# Side-chain changes in a nanobody against a molybdopterin synthase sulfur carrier subunit

The target is the sulfur carrier subunit of molybdopterin synthase from a Pseudomonadota bacterium, possibly one domain of the full protein. The site spans two helical stretches, a strand and adjoining loops, and the binder is a 122-residue nanobody. All structures and binding effects described here are computed, and none has been measured.

Target sequence: MMGKVNVRFFANLKDLAGTDSLDFEIKDNMTVKEFVSKLLNELPALKAMMEQRRVFISINQEMAQNDDIIKDGDEIGLLPPFSGG

Starting nanobody: DVQLVESGGGSVQAGGSLRLSCAASGRKPGITIMAWFRQAPGKEREFVVAINTKGGVTSYADSVKGRFTISVDNAKDTVYLQMNSLKPEDTAVYYCAAGRVLATATRRYDYWGLGTQVTVSS

This is the structural model for those sequences.
């Protein structure tokens, strides 16, 4: 079964994606780790920041871990790390 | 409606260079991504490079990094692809595409040119 999530890009990640949001197809029981892998294959400009662990993932505005499950209708946020002043 | 016209294709020996152009007309607000794809005989259309014309972010396929350079002249609404150190495996029809997402998938691009042939012989 196929589902869909809305992916939101914050701050400078918007320029890397070309947009502030997009709908992204997911499979049942997709983990955050699997989601990130698929996203980077499709949106490769994000790879450098993701590989440097400079992007946090949220599910419905709550911080997520790699093994968390993404569900149909979720809002997935990609946020850069906060740079303290 | 958006029209994309490629030019600059041709034949060249391996190690040579070519410069492709893609002249755009009628691009709507929000369609800021310009990309090049290529299709060799018997293969699927594959991603080469894209640029976000707003801000200049680029992404290159691994097979062309260091050899190909994309650039944009926003005054002419024209995108260029400088292809250096060409190899026989670069032989393909090269397509200009425009869309809203800086992506490798053809489905993310709304507009396509008719393509220009590049042939690299040994």
């Amino acid at each position: 079964m196929m589902g869909k999530v809305n992916v939101r890009f914050f701050a400078n990640l918007k320029d890397l994606a070309g947009t502030d949001s997009l709908d992204f197809e997911i499979k049942d029981n997709m983990t955050v780790k699997e989601f990130v892998s698929k996203l980077l294959n499709e949106l490769p400009a994000l790879k450098a920041m993701m590989e440097q662990r400079r992007v946090f993932i949220s599910i419905n505005q709550e911080m997520a871990q790699n093994d968390d499950i993404i569900k149909d209708g979720d809002e997935i946020g990609l946020l850069p790390p906060f740079s303290g002043g | 409606d958006v029209q994309l016209v490629e030019s600059g294709g041709g034949s060249v020996q391996a190690g040579g260079s070519l410069r492709l152009s893609c002249a755009a007309s009628g691009r709507k607000p929000g369609i800021t991504i310009m990309a090049w794809f290529r299709q060799a005989p018997g293969k699927e259309r594959e991603f080469v490079v894209a640029i976000n014309t707003k801000g200049g972010v680029t992404s290159y396929a691994d097979s062309v990094k260091g050899r190909f350079t994309i650039s944009v002249d926003n005054a002419k609404d024209t995108v260029y692809l400088q292809m250096n150190s060409l190899k026989p495996e670069d032989t393909a029809v090269y397509y200009c595409a425009a869309g809203r997402v800086l992506a490798t998938a053809t489905r993310r691009y709304d507009y396509w040119g008719l393509g220009t042939q590049v042939t690299v012989s040994s």

Numbering runs sequentially along each chain, without an antibody scheme. The target's helices contribute Asp15 to Ala17, Asn41, Glu42, Pro44 and Ala45; its strand contributes Leu22 to Phe24, and its loops Gly18, Thr19 and Leu43. Each round changes the template, meaning the best nanobody so far, and is compared with it.

## 1. Ala103 to Arg

Changing Ala103 to Arg in CDR3 is predicted to impair binding severely. The alanine only grazes the target's Glu42 and Leu43, and the variant cannot be placed reliably. Arginine could pair with glutamate, but probably lacks room here.

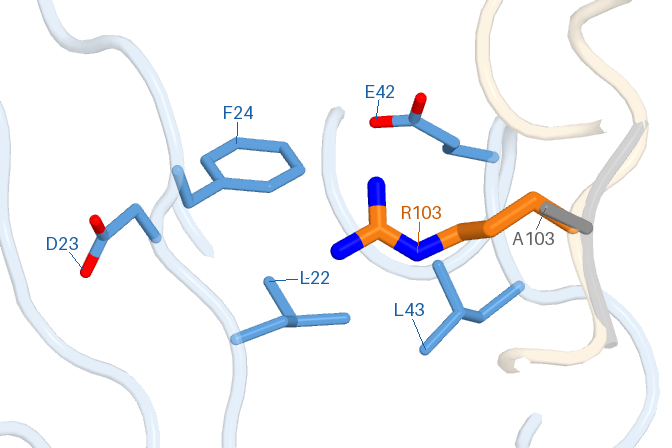
Ala103 to Arg overlaid on the template's pose near target Glu42 and Leu43, with the old side chain gray, the new orange and the target blue. Throughout, dashed lines are the polar contacts of just the one model drawn; only those that persist from model to model count as bonds in the text.

## 2. Val57 to Ser

With Val57 changed to Ser in CDR2, the nanobody is predicted to bind more tightly. Valine rests against the target's Leu16; serine keeps that contact and adds a hydrogen bond to Asp15. The binder's Asn52 and Gly55 also gain bonds to that aspartate, suggesting that a small hydroxyl helps organize the loop around it. This variant becomes the template.

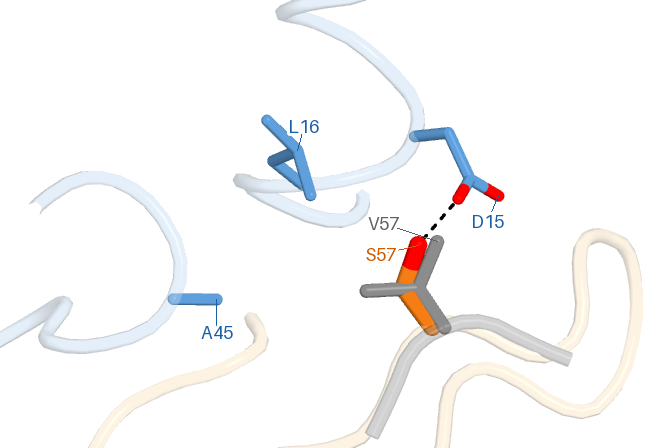
Val57 to Ser beside target Asp15 and Leu16.

## 3. Ser59 to Lys and Ala105 to Thr

Together, Ser59 to Lys and Ala105 to Thr are predicted to diminish binding sharply. The original serine skims the target's Pro44 and Ala45, while the alanine lies against Glu42. No dependable pose emerges, and either larger side chain could be responsible.

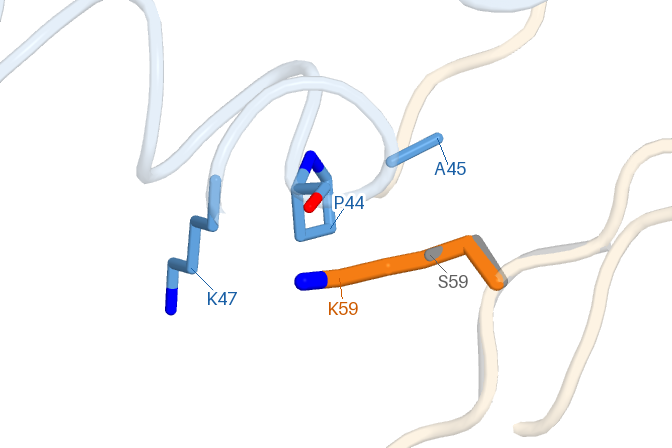
Ser59 to Lys overlaid on the template's pose near target Pro44, Ala45 and Lys47.

## 4. Arg100 to Pro

Arg100 to Pro, in CDR3, is predicted to impair binding. Both residues have only marginal contact with the target's Ala17 to Thr19. However, the binder's Leu102 loses packing against Leu16 and Ala17, and Thr104 loses a bond to the Glu42 backbone, so proline may distort the loop.

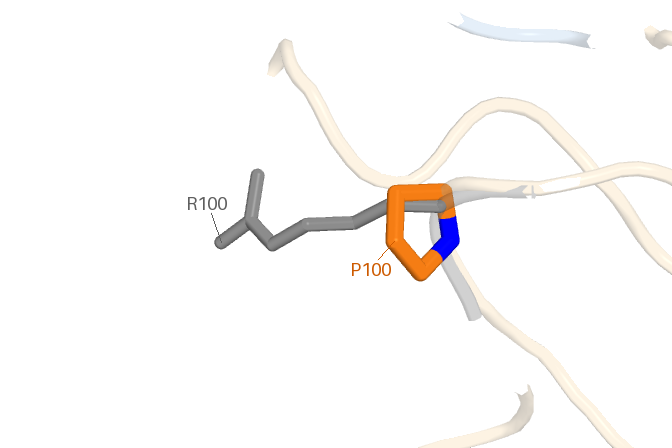
Arg100 to Pro, with no target residue near enough to be drawn.

## 5. Gly55 to Pro

Replacing Gly55 with Pro in CDR2 is predicted to diminish binding greatly. Glycine's backbone hydrogen-bonds to the target's Asp15, whereas proline has no amide hydrogen and merely presses against it. The binder's Asn52 and Ser57 also lose bonds to Asp15, suggesting that the whole turn depends on glycine.

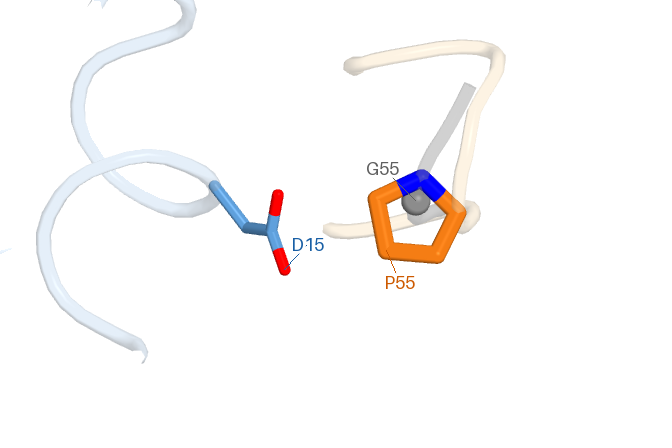
Gly55 to Pro next to target Asp15.

## 6. Ser59 to Thr

Ser59 to Thr is predicted to leave binding essentially unchanged. Threonine's extra methyl group turns a glancing contact with the target's Pro44 into closer packing, without evident benefit. The template keeps serine.

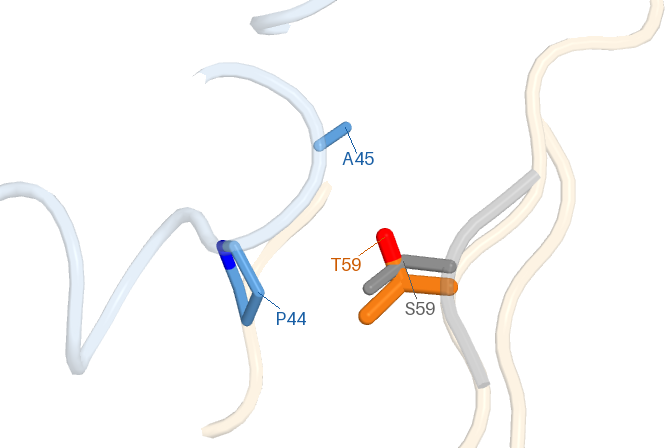
Ser59 to Thr beside target Pro44 and Ala45.

## 7. Asn52 to Ser and Arg108 to Leu

A nanobody carrying Asn52 to Ser and Arg108 to Leu is predicted to bind far more weakly. Asn52 hydrogen-bonds to the target's Asp15, while Arg108 bonds to the Asp23 backbone and forms a salt bridge with Glu42. Serine is shorter and leucine uncharged, so either could explain why the pose becomes uncertain.

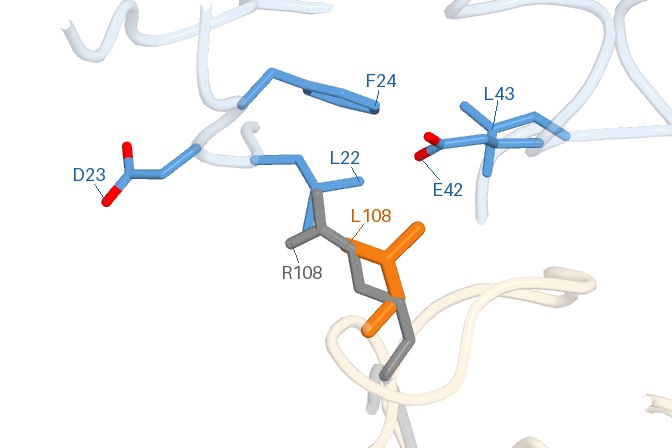
Arg108 to Leu near target Leu22, Asp23 and Glu42.

## 8. Asn52 to Ile and Leu102 to Ile

Combining Asn52 to Ile with Leu102 to Ile is predicted to impair binding heavily, leaving no credible pose. Isoleucine cannot supply asparagine's side-chain hydrogen bonding to the target's Asp15. Its branching may also disturb position 102, where leucine contacts the target's Leu16, Ala17 and Ala45. The two effects cannot be separated.

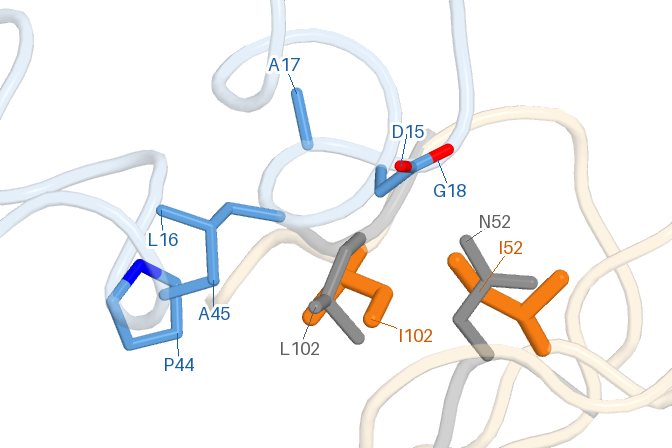
Asn52 to Ile and Leu102 to Ile near target Asp15, Leu16, Ala17 and Ala45.

## 9. Thr32 to Ser

In CDR1, Thr32 to Ser is predicted to make little difference to binding. Both residues only brush the target's Gly18, so the methyl group seems dispensable. The template is retained.

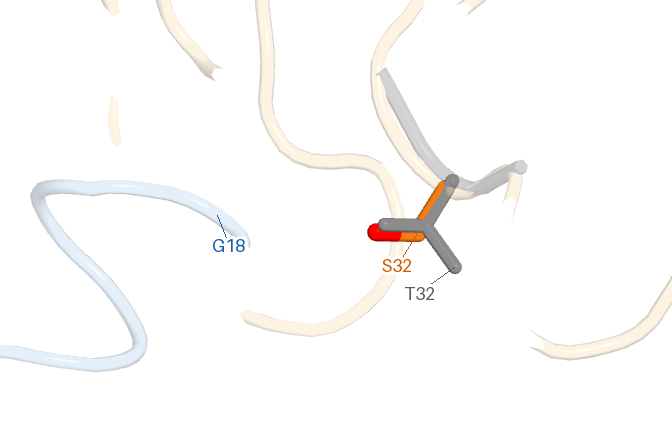
Thr32 to Ser near target Gly18.

## 10. Val101 to Leu

The Val101 to Leu variant is predicted to bind more weakly. Valine sits against the target's Leu22 and Leu43; leucine keeps the former but trades the latter for Thr19. The binder's Thr104 and Arg108 each lose a bond to the target's backbone, as though the longer side chain displaces CDR3.

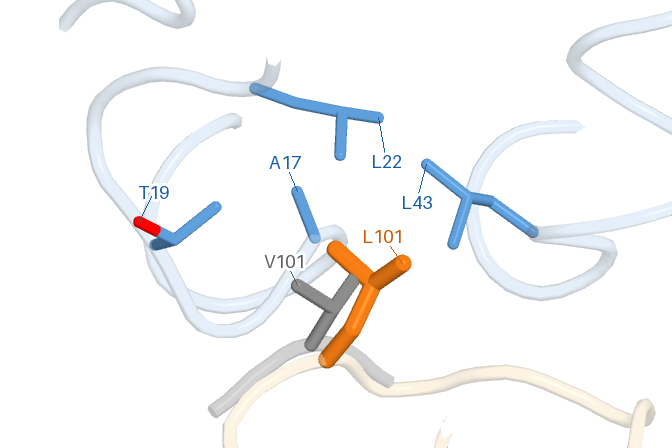
Val101 to Leu among target Thr19, Leu22 and Leu43.

## 11. Leu102 to Ile and Thr104 to Ala

Leu102 to Ile with Thr104 to Ala is predicted to diminish binding drastically, and the model finds no settled pose. Alanine removes the hydroxyl from a residue that bonds to the target's backbone at Asn41 and Glu42. That is a plausible cause, although isoleucine may also fit poorly against the target's Leu16 and Ala45.

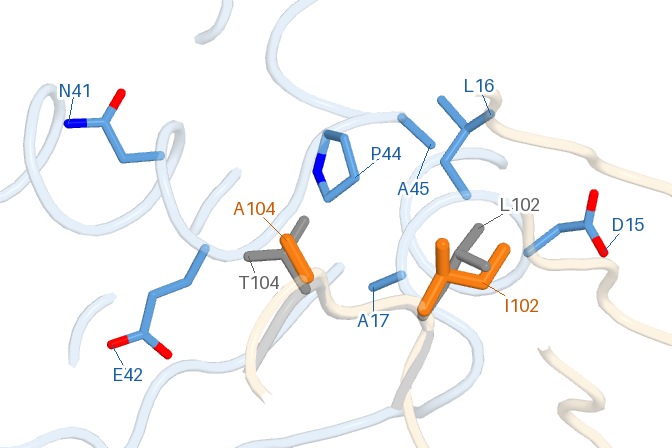
Leu102 to Ile and Thr104 to Ala near target Leu16, Asn41, Glu42 and Ala45.

## 12. Arg108 to Lys

Although it preserves charge, Arg108 to Lys is predicted to impair binding substantially. Arginine bridges the target's Asp23 backbone and Glu42 side chain, while lysine scarcely reaches either. The length and multiple donors of arginine appear necessary to engage both.

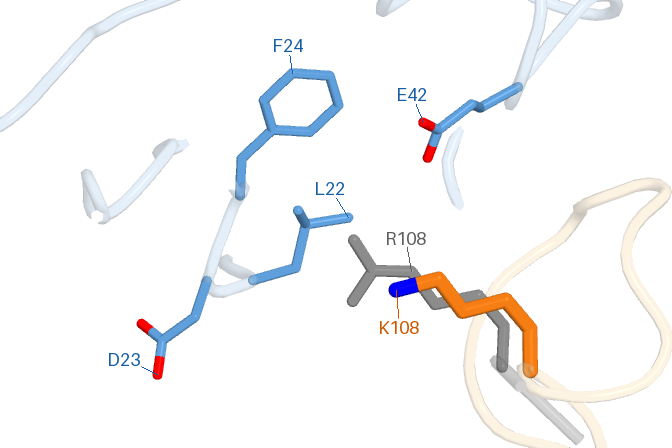
Arg108 to Lys near target Asp23 and Glu42.

## 13. Thr58 to Leu and Ala105 to Ser

Jointly, Thr58 to Leu and Ala105 to Ser are predicted to boost binding. Position 58, in CDR2, remains at the fringe of the target's Ala45, while Ser105 adds a hydrogen bond to Glu42. The binder's Ser57 gains a backbone bond to Asp15, although Leu102 loses some packing. The new hydroxyl is an appealing explanation, but neither change is tested alone. Both enter the template.

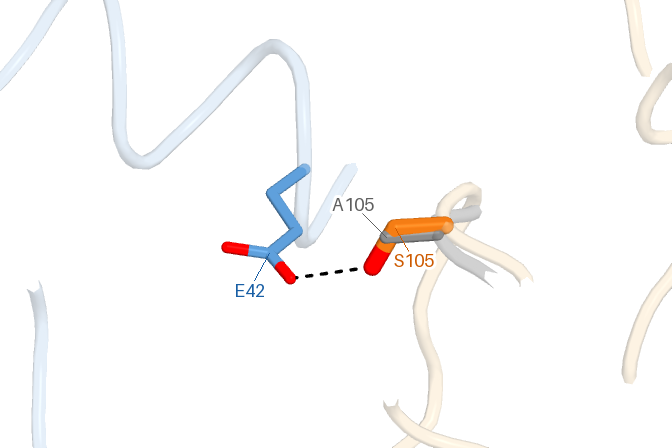
Ala105 to Ser beside target Glu42.

## 14. Gly55 to Ser

With Gly55 changed to Ser, the nanobody is predicted to bind much more weakly. Serine touches the target's Asp15 but loses the backbone bond, and bonds from the binder's Asn52 and Ser57 disappear too. Since serine has an amide hydrogen, the turn probably needs a conformation or close approach that only glycine allows.

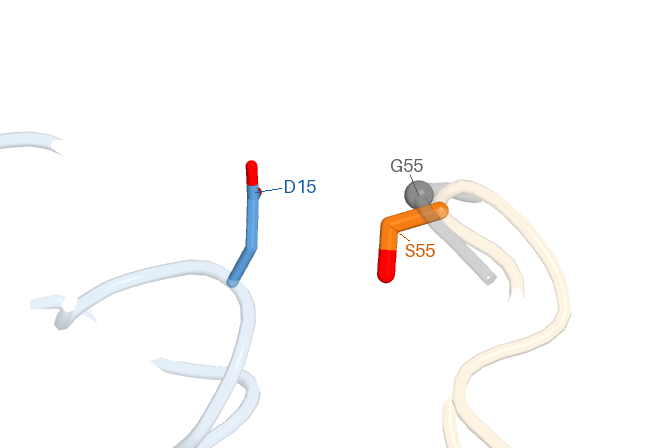
Gly55 to Ser next to target Asp15.

## 15. Ile33 to Tyr

Ile33 to Tyr, in CDR1, is predicted to diminish binding severely. Isoleucine lies against the target's Gly18, and the tyrosine variant has no trustworthy placement. An aromatic ring is probably too bulky so near the target's backbone.

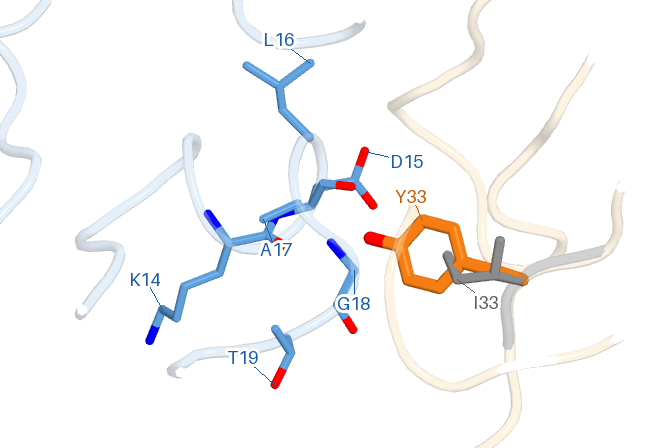
Ile33 to Tyr overlaid on the template's pose near target Ala17, Gly18 and Thr19.

## 16. Asn52 to Asp and Gly55 to Arg

The pair Asn52 to Asp and Gly55 to Arg is predicted to impair binding greatly. Asp52 makes no lasting contact and may be repelled by the target's Asp15. Arg55 bonds to the Asp15 backbone, but the binder's Ser57 loses its bonds there and Ile33 leaves the target's Gly18. Either change could unsettle the loop.

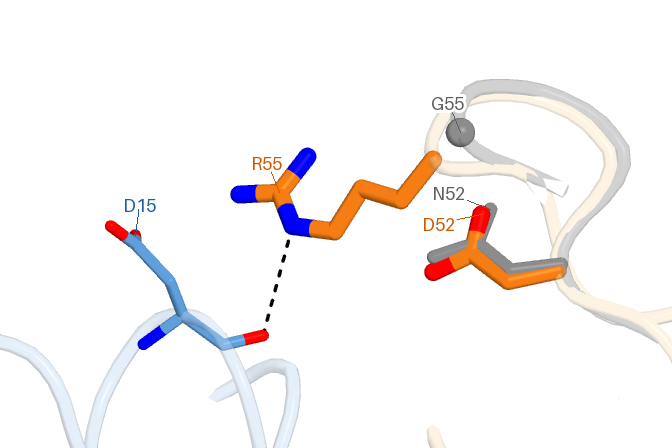
Asn52 to Asp and Gly55 to Arg near target Asp15, with the old binder overlaid on the new pose.

## 17. Thr104 to Lys

The Thr104 to Lys variant is predicted to bind far more weakly, with no well-defined pose. Threonine nestles against the target's Pro44 and bonds to the backbone of Asn41 and Glu42. A long, charged side chain probably cannot reproduce that short-range fit.

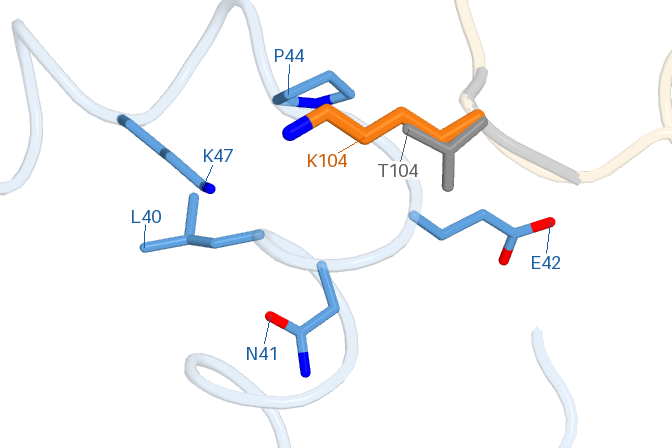
Thr104 to Lys overlaid on the template's pose near target Asn41, Glu42 and Pro44.

## 18. Arg100 to Asn

Arg100 to Asn is predicted to have no appreciable effect on binding, and the template stays. Contact with the target's Ala17 to Thr19 remains marginal. This suggests that proline's earlier cost arises from backbone constraint rather than lost charge.

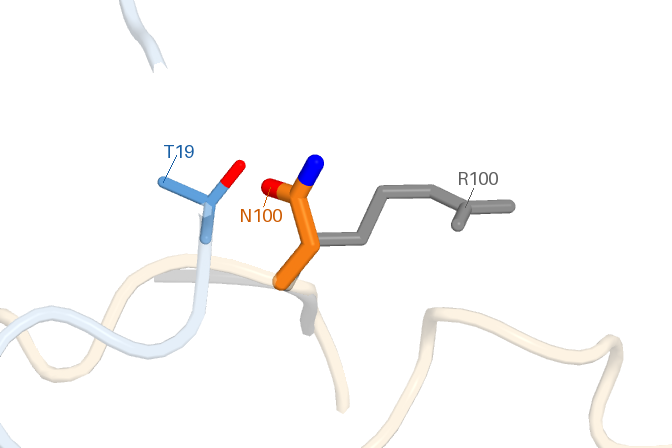
Arg100 to Asn near target Thr19.

## 19. Gly55 to Lys and Ala103 to Arg

Gly55 to Lys together with Ala103 to Arg is predicted to diminish binding sharply, and the complex cannot be modelled reliably. The changes remove the glycine bonded to the target's Asp15 and add bulk beside Glu42. Earlier single changes suggest that either could suffice.

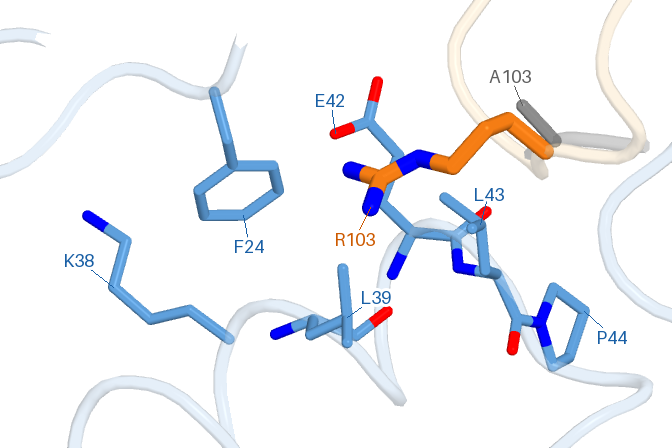
Ala103 to Arg overlaid on the template's pose near target Phe24, Glu42 and Leu43.

## What the target wants from a binder

The best design comes from round 13 and carries Val57 to Ser, Thr58 to Leu and Ala105 to Ser. It is predicted to bind much more tightly than the starting nanobody, with moderate confidence in the modelled interface.

Final nanobody: DVQLVESGGGSVQAGGSLRLSCAASGRKPGITIMAWFRQAPGKEREFVVAINTKGGSLSYADSVKGRFTISVDNAKDTVYLQMNSLKPEDTAVYYCAAGRVLATSTRRYDYWGLGTQVTVSS

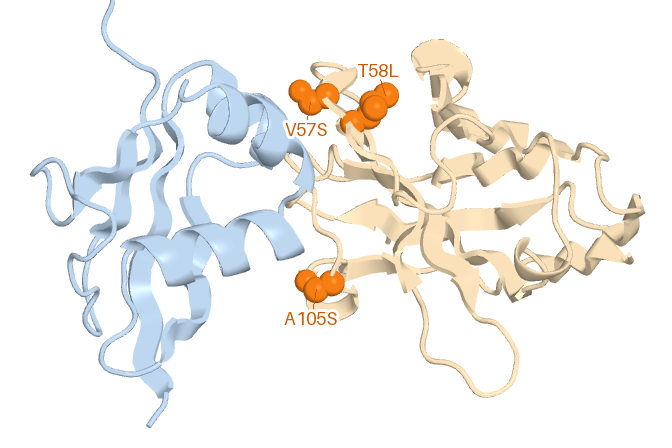
The final complex, with the target pale blue, the binder pale orange and side chains that differ from the start as orange spheres.

The predictions favor precise hydrogen bonding around two acidic target residues. Asp15 is best served by the binder's Asn52, Gly55 and Ser57: an amide, a glycine turn and a small hydroxyl. Glu42 is engaged by Thr104, Ser105 and Arg108, whose reach extends to the target's Asp23 backbone. Compact hydrophobic residues complete the fit, with Ile33 on the target's Gly18, Val101 on Leu22 and Leu43, and Leu102 on Ala45. The preferences for Asn52, Leu102 and Ser105 are less certain, since these positions change only in pairs.

Binder positions 32, 59 and 100 tolerate the modest polar substitutions tried. The predictions argue against replacing Gly55, enlarging residues 33, 101, 103 or 104, putting proline at 100, or exchanging Arg108 for lysine. Despite the site's acidity, they favor well-placed hydrogen-bond donors over added positive charge.